Researcher: The target is a radical SAM core domain-containing protein from Saccharopolyspora.

Target sequence: MQLFVPLLLRGEASFSTRREVAAHVLKVLDAQLPHIESFDVTWFGGEPLVGKGSLLQLSDAFILRCDEAEVRYDASIITNGFLLDEATCRELAAQRVSSVQVGIDGPPTVHDRMRPLNNGRGSFHTILANLHKAVDYLNVETP

Starting binder sequence: NPRRIEIGSSLPPSPDILAILRRIAESILEGLDKFLRVSSLRRVEDEDGESFELTLTAPLGDNPDNYLAMRYRFPPPN

Co-folded model of the target and the binder:
């Protein structure tokens, strides 16, 4: 019972921090919308597709605001491509992600040891298969 | 601690640049700026004249390593 209560409080604090950042970002956008002709975003960092749900929620809010204000909206994403399956490509295209830059995080040997995949089928095979399908939905760029 | 980041513009301030900077400062200084960083303010020139691009960067919260870059494009003066 006591473990359950501390875990809930940590989850609520983390959730509030994400909502706090999103609210702040939207407040600044609302203040700028009367004065700008376009708003563009890039989703990046470690791996933005790990937090895809949060990304899509904030993206919805951007699109709604920009459309109401008649401000052009466009998005891009920098990802390692591992989670970029066909369903994700469709979601990103629907959210006006027009450009995807695929980069490779760190040496593969570190990731492969911590998350064992088939030896002949490391993250590169998954990434290549994902890229092959992504070109039907998105403008894919590689560094 | 909300502090202005040094902006890399070499142009002297104009009324349009000052208005942009004031609006940014008002939005950030409302005590909610600890998650937003000014990454750049730069001039963009095209056939229609000069426009300005402000770039802000914010952590996304769910993973402190994930970020969002936001680019605001202000139309040319006049």
């Amino acid at each position: 019972m006591q473990l359950f209560v501390p875990l809930l409080l940590r989850g609520e604090a983390s959730f509030s921090t994400r909502r706090e950042v999103a609210a702040h970002v939207l407040k600044v956008l609302d203040a700028q919308l009367p004065h700008i002709e376009s708003f563009d975003v890039t989703w990046f960092g470690g791996e933005p597709l790990v937090g895809k749900g949060s990304l899509l929620q904030l993206s919805d809010a951007f699109i709604l605001r920009c459309d109401e204000a008649e401000v052009r909206y466009d998005a891009s994403i920098i990802t390692n491509g591992f989670l970029l399956d066909e369903a994700t490509c469709r979601e990103l295209a629907a959210q006006r992600v027009s450009s995807v830059q695929v980069g490779i995080d760190g040496p593969p040997t570190v990731h492969d040891r911590m998350r064992p995949l088939n030896n002949g089928r490391g993250s590169f095979h998954t990434i290549l298969a994902n890229l092959h399908k992504a070109v039907d939905y998105l403008n894919v760029e590689t560094p | 601690n909300p502090r202005r980041i040094e902006i890399g513009s070499s142009l002297p301030p104009s009324p349009d640049i000052l208005a942009i900077l004031r609006r940014i400062a008002e939005s950030i200084l409302e005590g909610l700026d600890k998650f937003l960083r000014v990454s750049s303010l730069r001039r963009v020139e095209d056939e229609d004249g000069e426009s300005f691009e402000l770039t802000l960067t914010a952590p996304l919260g769910d993973n402190p390593d994930n970020y969002l870059a936001m680019r605001y494009r202000f139309p040319p003066p006049n």

Modeller: All structures and binding effects here are computed predictions, not measurements.

Researcher: The first step makes I24->V and L68->M in the binder. What happens?

Modeller: Predicted affinity is essentially unchanged, so the starting design remains the running best. Either residue at 24, in the first helix, only grazes the target's Q32. On the binder's fourth strand, the longer methionine keeps target W43 and F62 but trades V41 for V25 and L58, and the binder shifts.

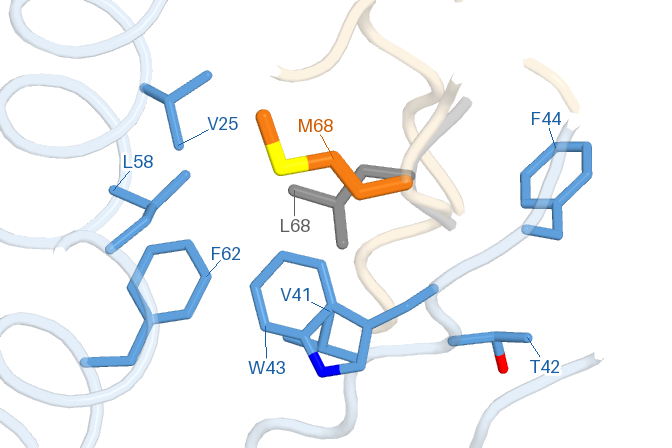
Binder L68->M near target V25, V41, W43, L58 and F62, with the old side chain gray, the new one orange and target residues blue. Throughout, dashed lines are the polar contacts of just the one model drawn; the text follows the consensus of the predictions, so the two can differ.

Researcher: What about L32->F, L60->A, D65->V and M70->H?

Modeller: This is expected to be a far weaker binder, and it cannot be placed reliably on the target. Originally, binder L32, L60 and M70 lie against target H24, W43 and the V25/F39 pair, respectively, while D65 makes a backbone hydrogen bond with target G46. Shrinking L60 and making position 70 polar could both erode hydrophobic contact.

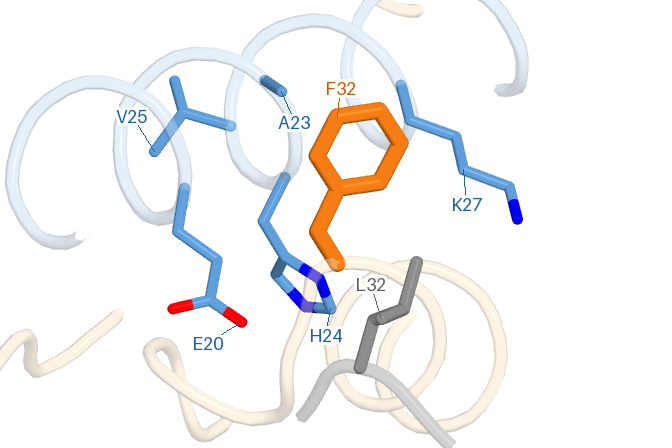
Binder L32->F overlaid on the earlier pose, near target E20, H24 and K27.

Researcher: And R23->S, S27->W, F35->Q and R73->Q?

Modeller: Predicted affinity decreases sharply. In the first helix, S23 loses arginine's contact with target H35, and W27 lacks serine's hydrogen bond to target Q32. Loop residue Q35 bonds to the backbone of target S16 but leaves E20, while Q73 keeps its strand pairing. The binder moves and its D62 loses a salt bridge to target R18, so the damage may be spread out.

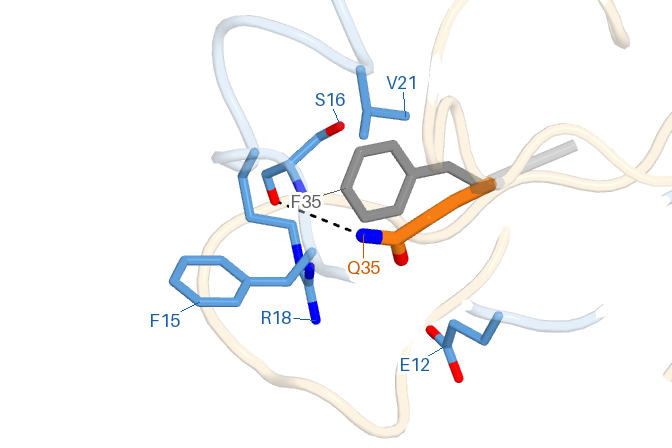
Binder F35->Q near target S16, R18 and V21, with the old binder overlaid on the new pose.

Researcher: How do F35->L and R71->N fare?

Modeller: The modelled interaction gets weaker. Leucine still meets target V21 but no longer reaches E20. On the fourth strand, the shorter asparagine keeps the backbone pairing with target D40 but loses the hydrogen bond to T42. A new salt bridge from binder R73 to target E37 apparently does not compensate.

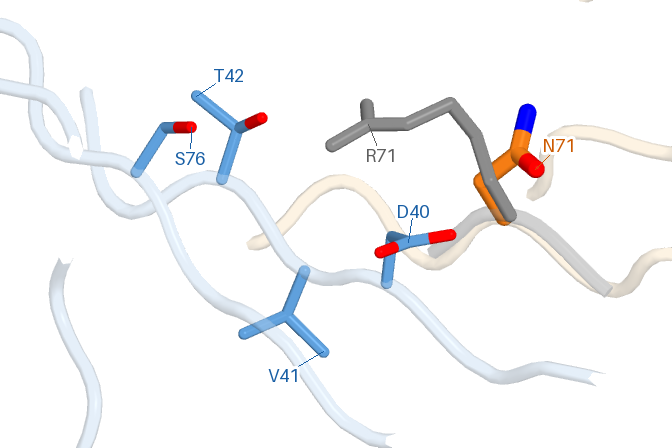
Binder R71->N beside target D40, V41 and T42.

Researcher: Suppose L68->M is paired with F74->Y.

Modeller: Predicted affinity stays about level, and the running best stands. M68 again reaches target V25 and L58 as the binder shifts. At the far end of that strand, tyrosine keeps phenylalanine's contacts with target H35 and I36 and adds a hydrogen bond to Q32, with no evident net benefit.

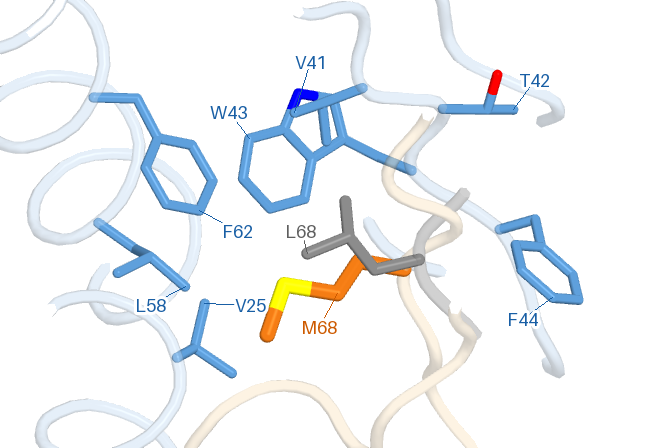
Binder L68->M among target V25, V41, W43, L58 and F62.

Researcher: What comes of S27->H, F35->H, Y72->N and P75->F?

Modeller: The variant is predicted to bind far more weakly, and its position is too uncertain to assign contacts. In the running best, binder Y72 spans target L29, Q32, I36 and F39, a largely hydrophobic surface that a small, polar asparagine would cover poorly. The other substitutions alter residues facing target V28, V21 and I36, so the cause is unresolved.

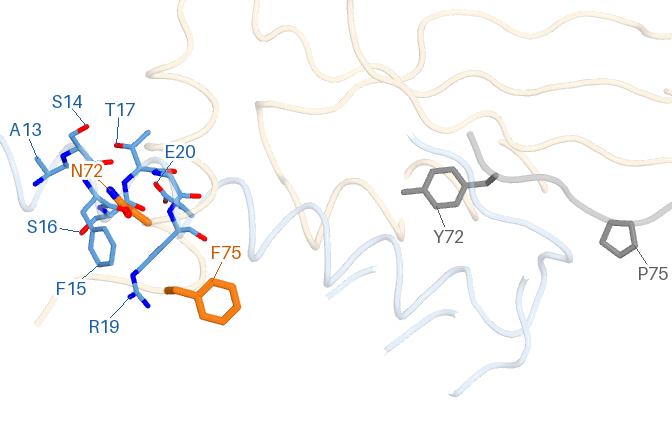
Binder Y72->N and P75->F overlaid on the earlier pose, with target residues A13 to E20.

Researcher: And I5->V with Y72->F?

Modeller: The modelled interaction is about as strong as before, so neither is kept. Position 5, on the first strand, has no lasting contact with the target either way. F72 covers the same target residues as tyrosine, suggesting that the hydroxyl is dispensable.

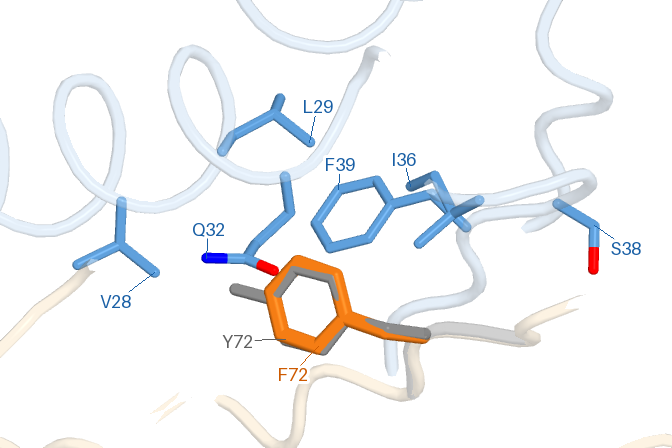
Binder Y72->F beside target L29, Q32, I36 and F39.

Researcher: What do L32->Y and Y67->N do?

Modeller: Predicted affinity is lower. In the second helix, the bulkier Y32 loses leucine's contact with target H24. N67 keeps the backbone pairing and contact with target F44 and also meets G45, but the binder moves and its N66 loses a hydrogen bond to target G46. Either substitution could be responsible.

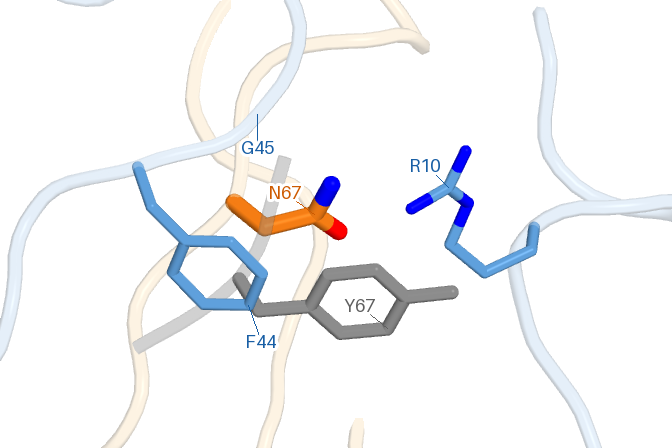
Binder Y67->N near target R10, F44 and G45.

Researcher: How about I28->A and G31->A?

Modeller: Predicted affinity increases, and this becomes the running best, with both alanines carried forward. Neither original residue holds a steady contact. Now A28, in the first helix, brushes target V28, and A31, in the second, rests against target H24. Binder R23 gains a hydrogen bond to target Q32, I24 settles against that same glutamine, and K34 forms a salt bridge with target E20. Alanine is small and favors helices, so the pair may seat this region better, though their contributions cannot be separated.

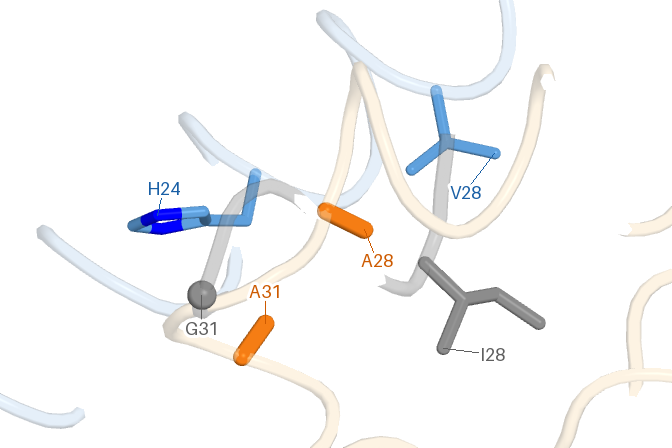
Binder I28->A and G31->A facing target H24 and V28.

Researcher: From there, what about A28->Y and P75->K?

Modeller: This is expected to be a weaker binder. Y28 meets target K27 and V28, with a hydrogen bond to the K27 backbone, and K75, in the tail, adds bonds to the backbone of target P34 and H35. However, the binder moves and its K34 loses the bridge to target E20. The local gains may come at the expense of the overall fit.

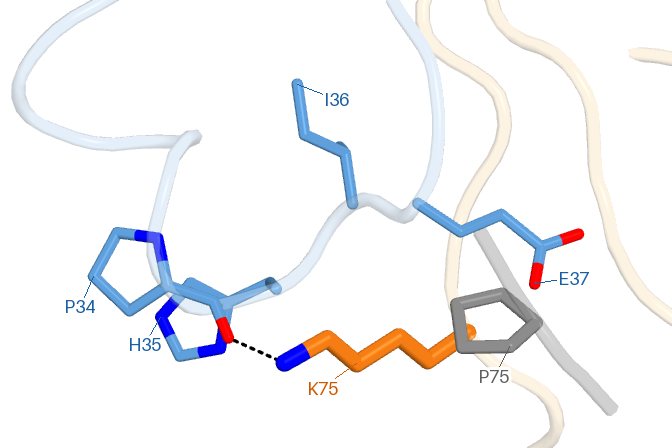
Binder P75->K beside target P34, H35, I36 and E37.

Researcher: And I24->P with N66->D?

Modeller: The modelled interaction gets weaker. On the fourth strand, D66 keeps the hydrogen bonds to the backbone of target G46 and E47 and adds a salt bridge to R18. P24 moves from target Q32 to A31, and binder R23 loses its bond to Q32 as the complex rearranges. Proline tends to distort helices, which could mask any benefit from the aspartate.

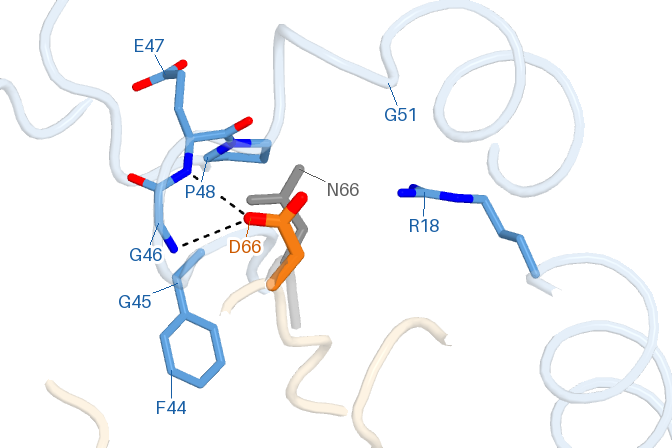
Binder N66->D near target R18, G46, E47 and P48.

Researcher: What follows from R23->Q, S27->N, A31->Q and L68->N?

Modeller: Predicted affinity is much lower, with no dependable arrangement of the complex. Binder L68 normally sits among target V41, W43 and F62, where asparagine's amide would probably lack hydrogen-bond partners. The helix substitutions also replace the arginine bonded to target Q32 and enlarge the residue against target H24, so several causes are plausible.

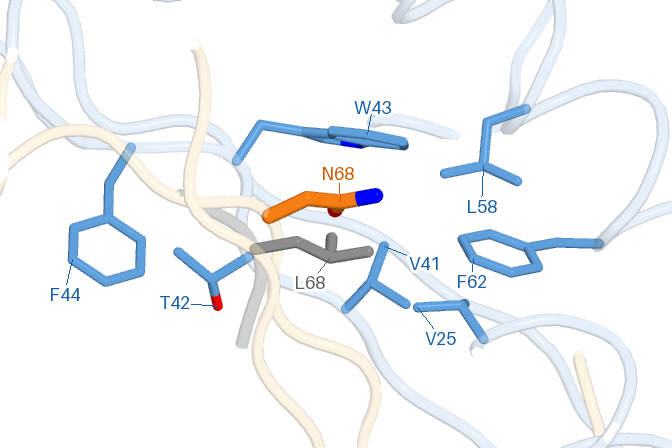
Binder L68->N overlaid on the earlier pose, among target V41, W43 and F62.

Researcher: Take S27->E, D62->Q, Y67->F and R71->Y.

Modeller: That variant is predicted to bind much more weakly. E27 rests against target A31, and F67 keeps its pairing with target F44. However, loop residue Q62 loses aspartate's hydrogen bond to target S54, Y71 loses arginine's bond to target T42, and the bridge from binder K34 to target E20 disappears. These polar losses may add up.

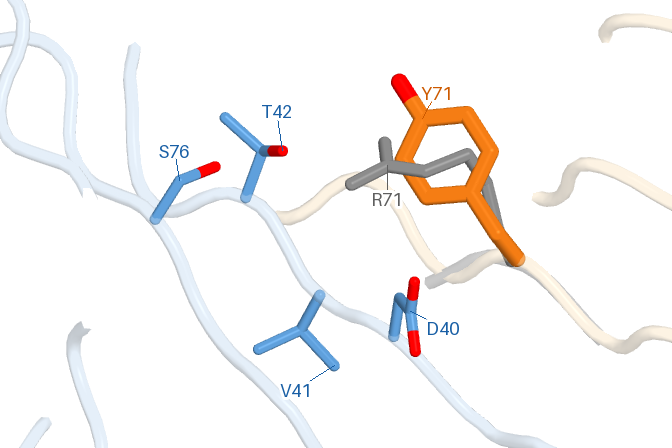
Binder R71->Y next to target D40, V41 and T42.

Researcher: What of A31->T, L60->S, N66->S and A69->S?

Modeller: Predicted affinity decreases. T31 still meets target H24 and S60 still meets target W43, though serine offers that ring little hydrophobic surface. S66 keeps the bond to target E47 but loses G46 and P48, while S69 keeps its strand pairing and touches target F44. Binder I24, K34 and R71 also lose interactions with target Q32, E20 and T42, respectively, so no single substitution stands out.

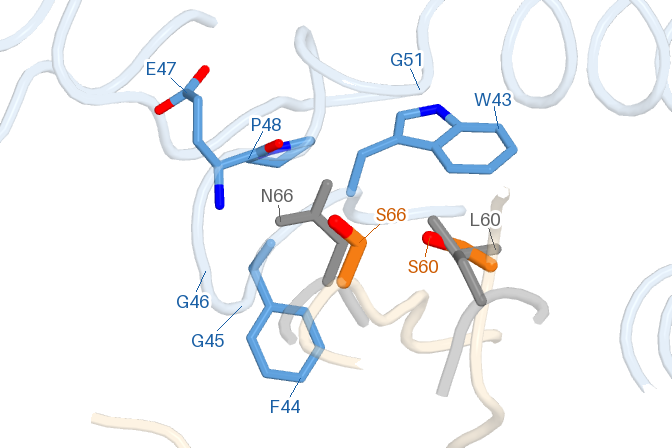
Binder N66->S and L60->S near target W43, G46, E47 and P48.

Researcher: And A28->M, F35->L, L36->F and L60->V?

Modeller: The modelled interaction is weaker. M28 reaches target V28 and Q32, and loop residue F36 meets target H24 and V25, but L35 leaves H24 and V60 trades target W43 for L58 and a backbone bond to R18. The binder shifts, making contacts elsewhere while its R23 and I24 lose interactions with target Q32 and its A31 leaves H24. Added bulk may be unseating the helices.

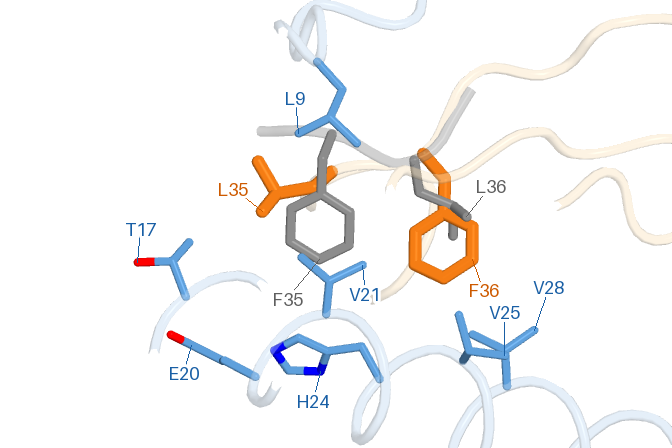
Binder F35->L and L36->F near target V21, H24 and V25.

Researcher: How do L29->G, K34->R, Y67->R and L68->M turn out?

Modeller: Predicted affinity is higher, and all four are carried into the new running best. Position 29, between the helices, stays out of steady contact. R34 preserves the salt bridge to target E20, and R67 preserves the pairing and contact with target F44. M68 again trades target V41 for V25 and L58, while binder L60 gains target L55. Those same changes brought no net gain in earlier steps, so the contacts alone do not explain this result.

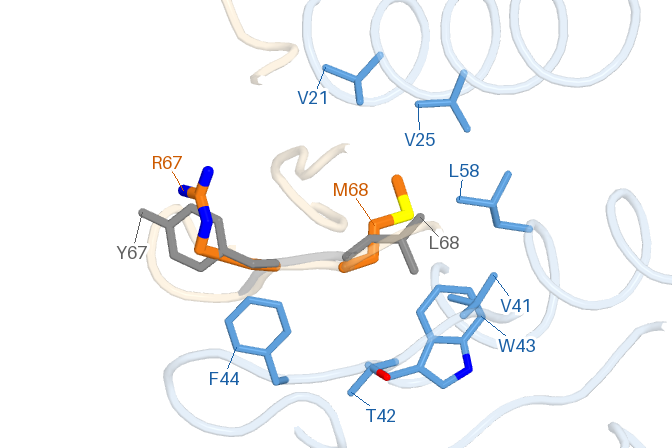
Binder L68->M and Y67->R near target V25, W43, F44 and L58.

Researcher: Which design is best overall?

Modeller: That one, which combines I28->A, L29->G, G31->A, K34->R, Y67->R and L68->M. It has a confidently modelled interface and is predicted to bind far more tightly than the starting design.

Final binder sequence: NPRRIEIGSSLPPSPDILAILRRIAESAGEALDRFLRVSSLRRVEDEDGESFELTLTAPLGDNPDNRMAMRYRFPPPN

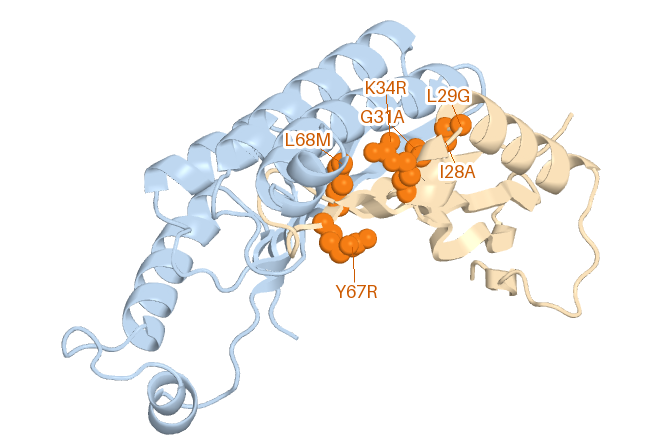
The final complex, with the target pale blue, the binder pale orange and side chains that differ from the start as orange spheres.

Researcher: What does this target want from a binder?

Modeller: The predictions favor a strand, here binder residues 67 to 73, whose backbone pairs with the target between E37 and F44. Its hydrophobic side chains carry much of the contact: leucine or methionine at 68 against target W43 and F62, methionine at 70 against V25 and F39, and tyrosine or phenylalanine at 72 and 74 around I36. Nearby, they favor binder L60 against target W43, D62 near target R18, and N66 bonding to the backbone of target G46 and E47.

Along the target's helix, they favor alanines at binder 28 and 31, phenylalanine at 35 over target V21, arginine at 23 toward target Q32, and a positive residue at 34 opposite target E20.

They disfavor polar replacements at binder 60, 68, 70 and 72, bulk at 28 or 32, and proline at 24, although each of these appears only alongside other substitutions. Extra contacts do not reliably raise predicted affinity when existing ones are lost.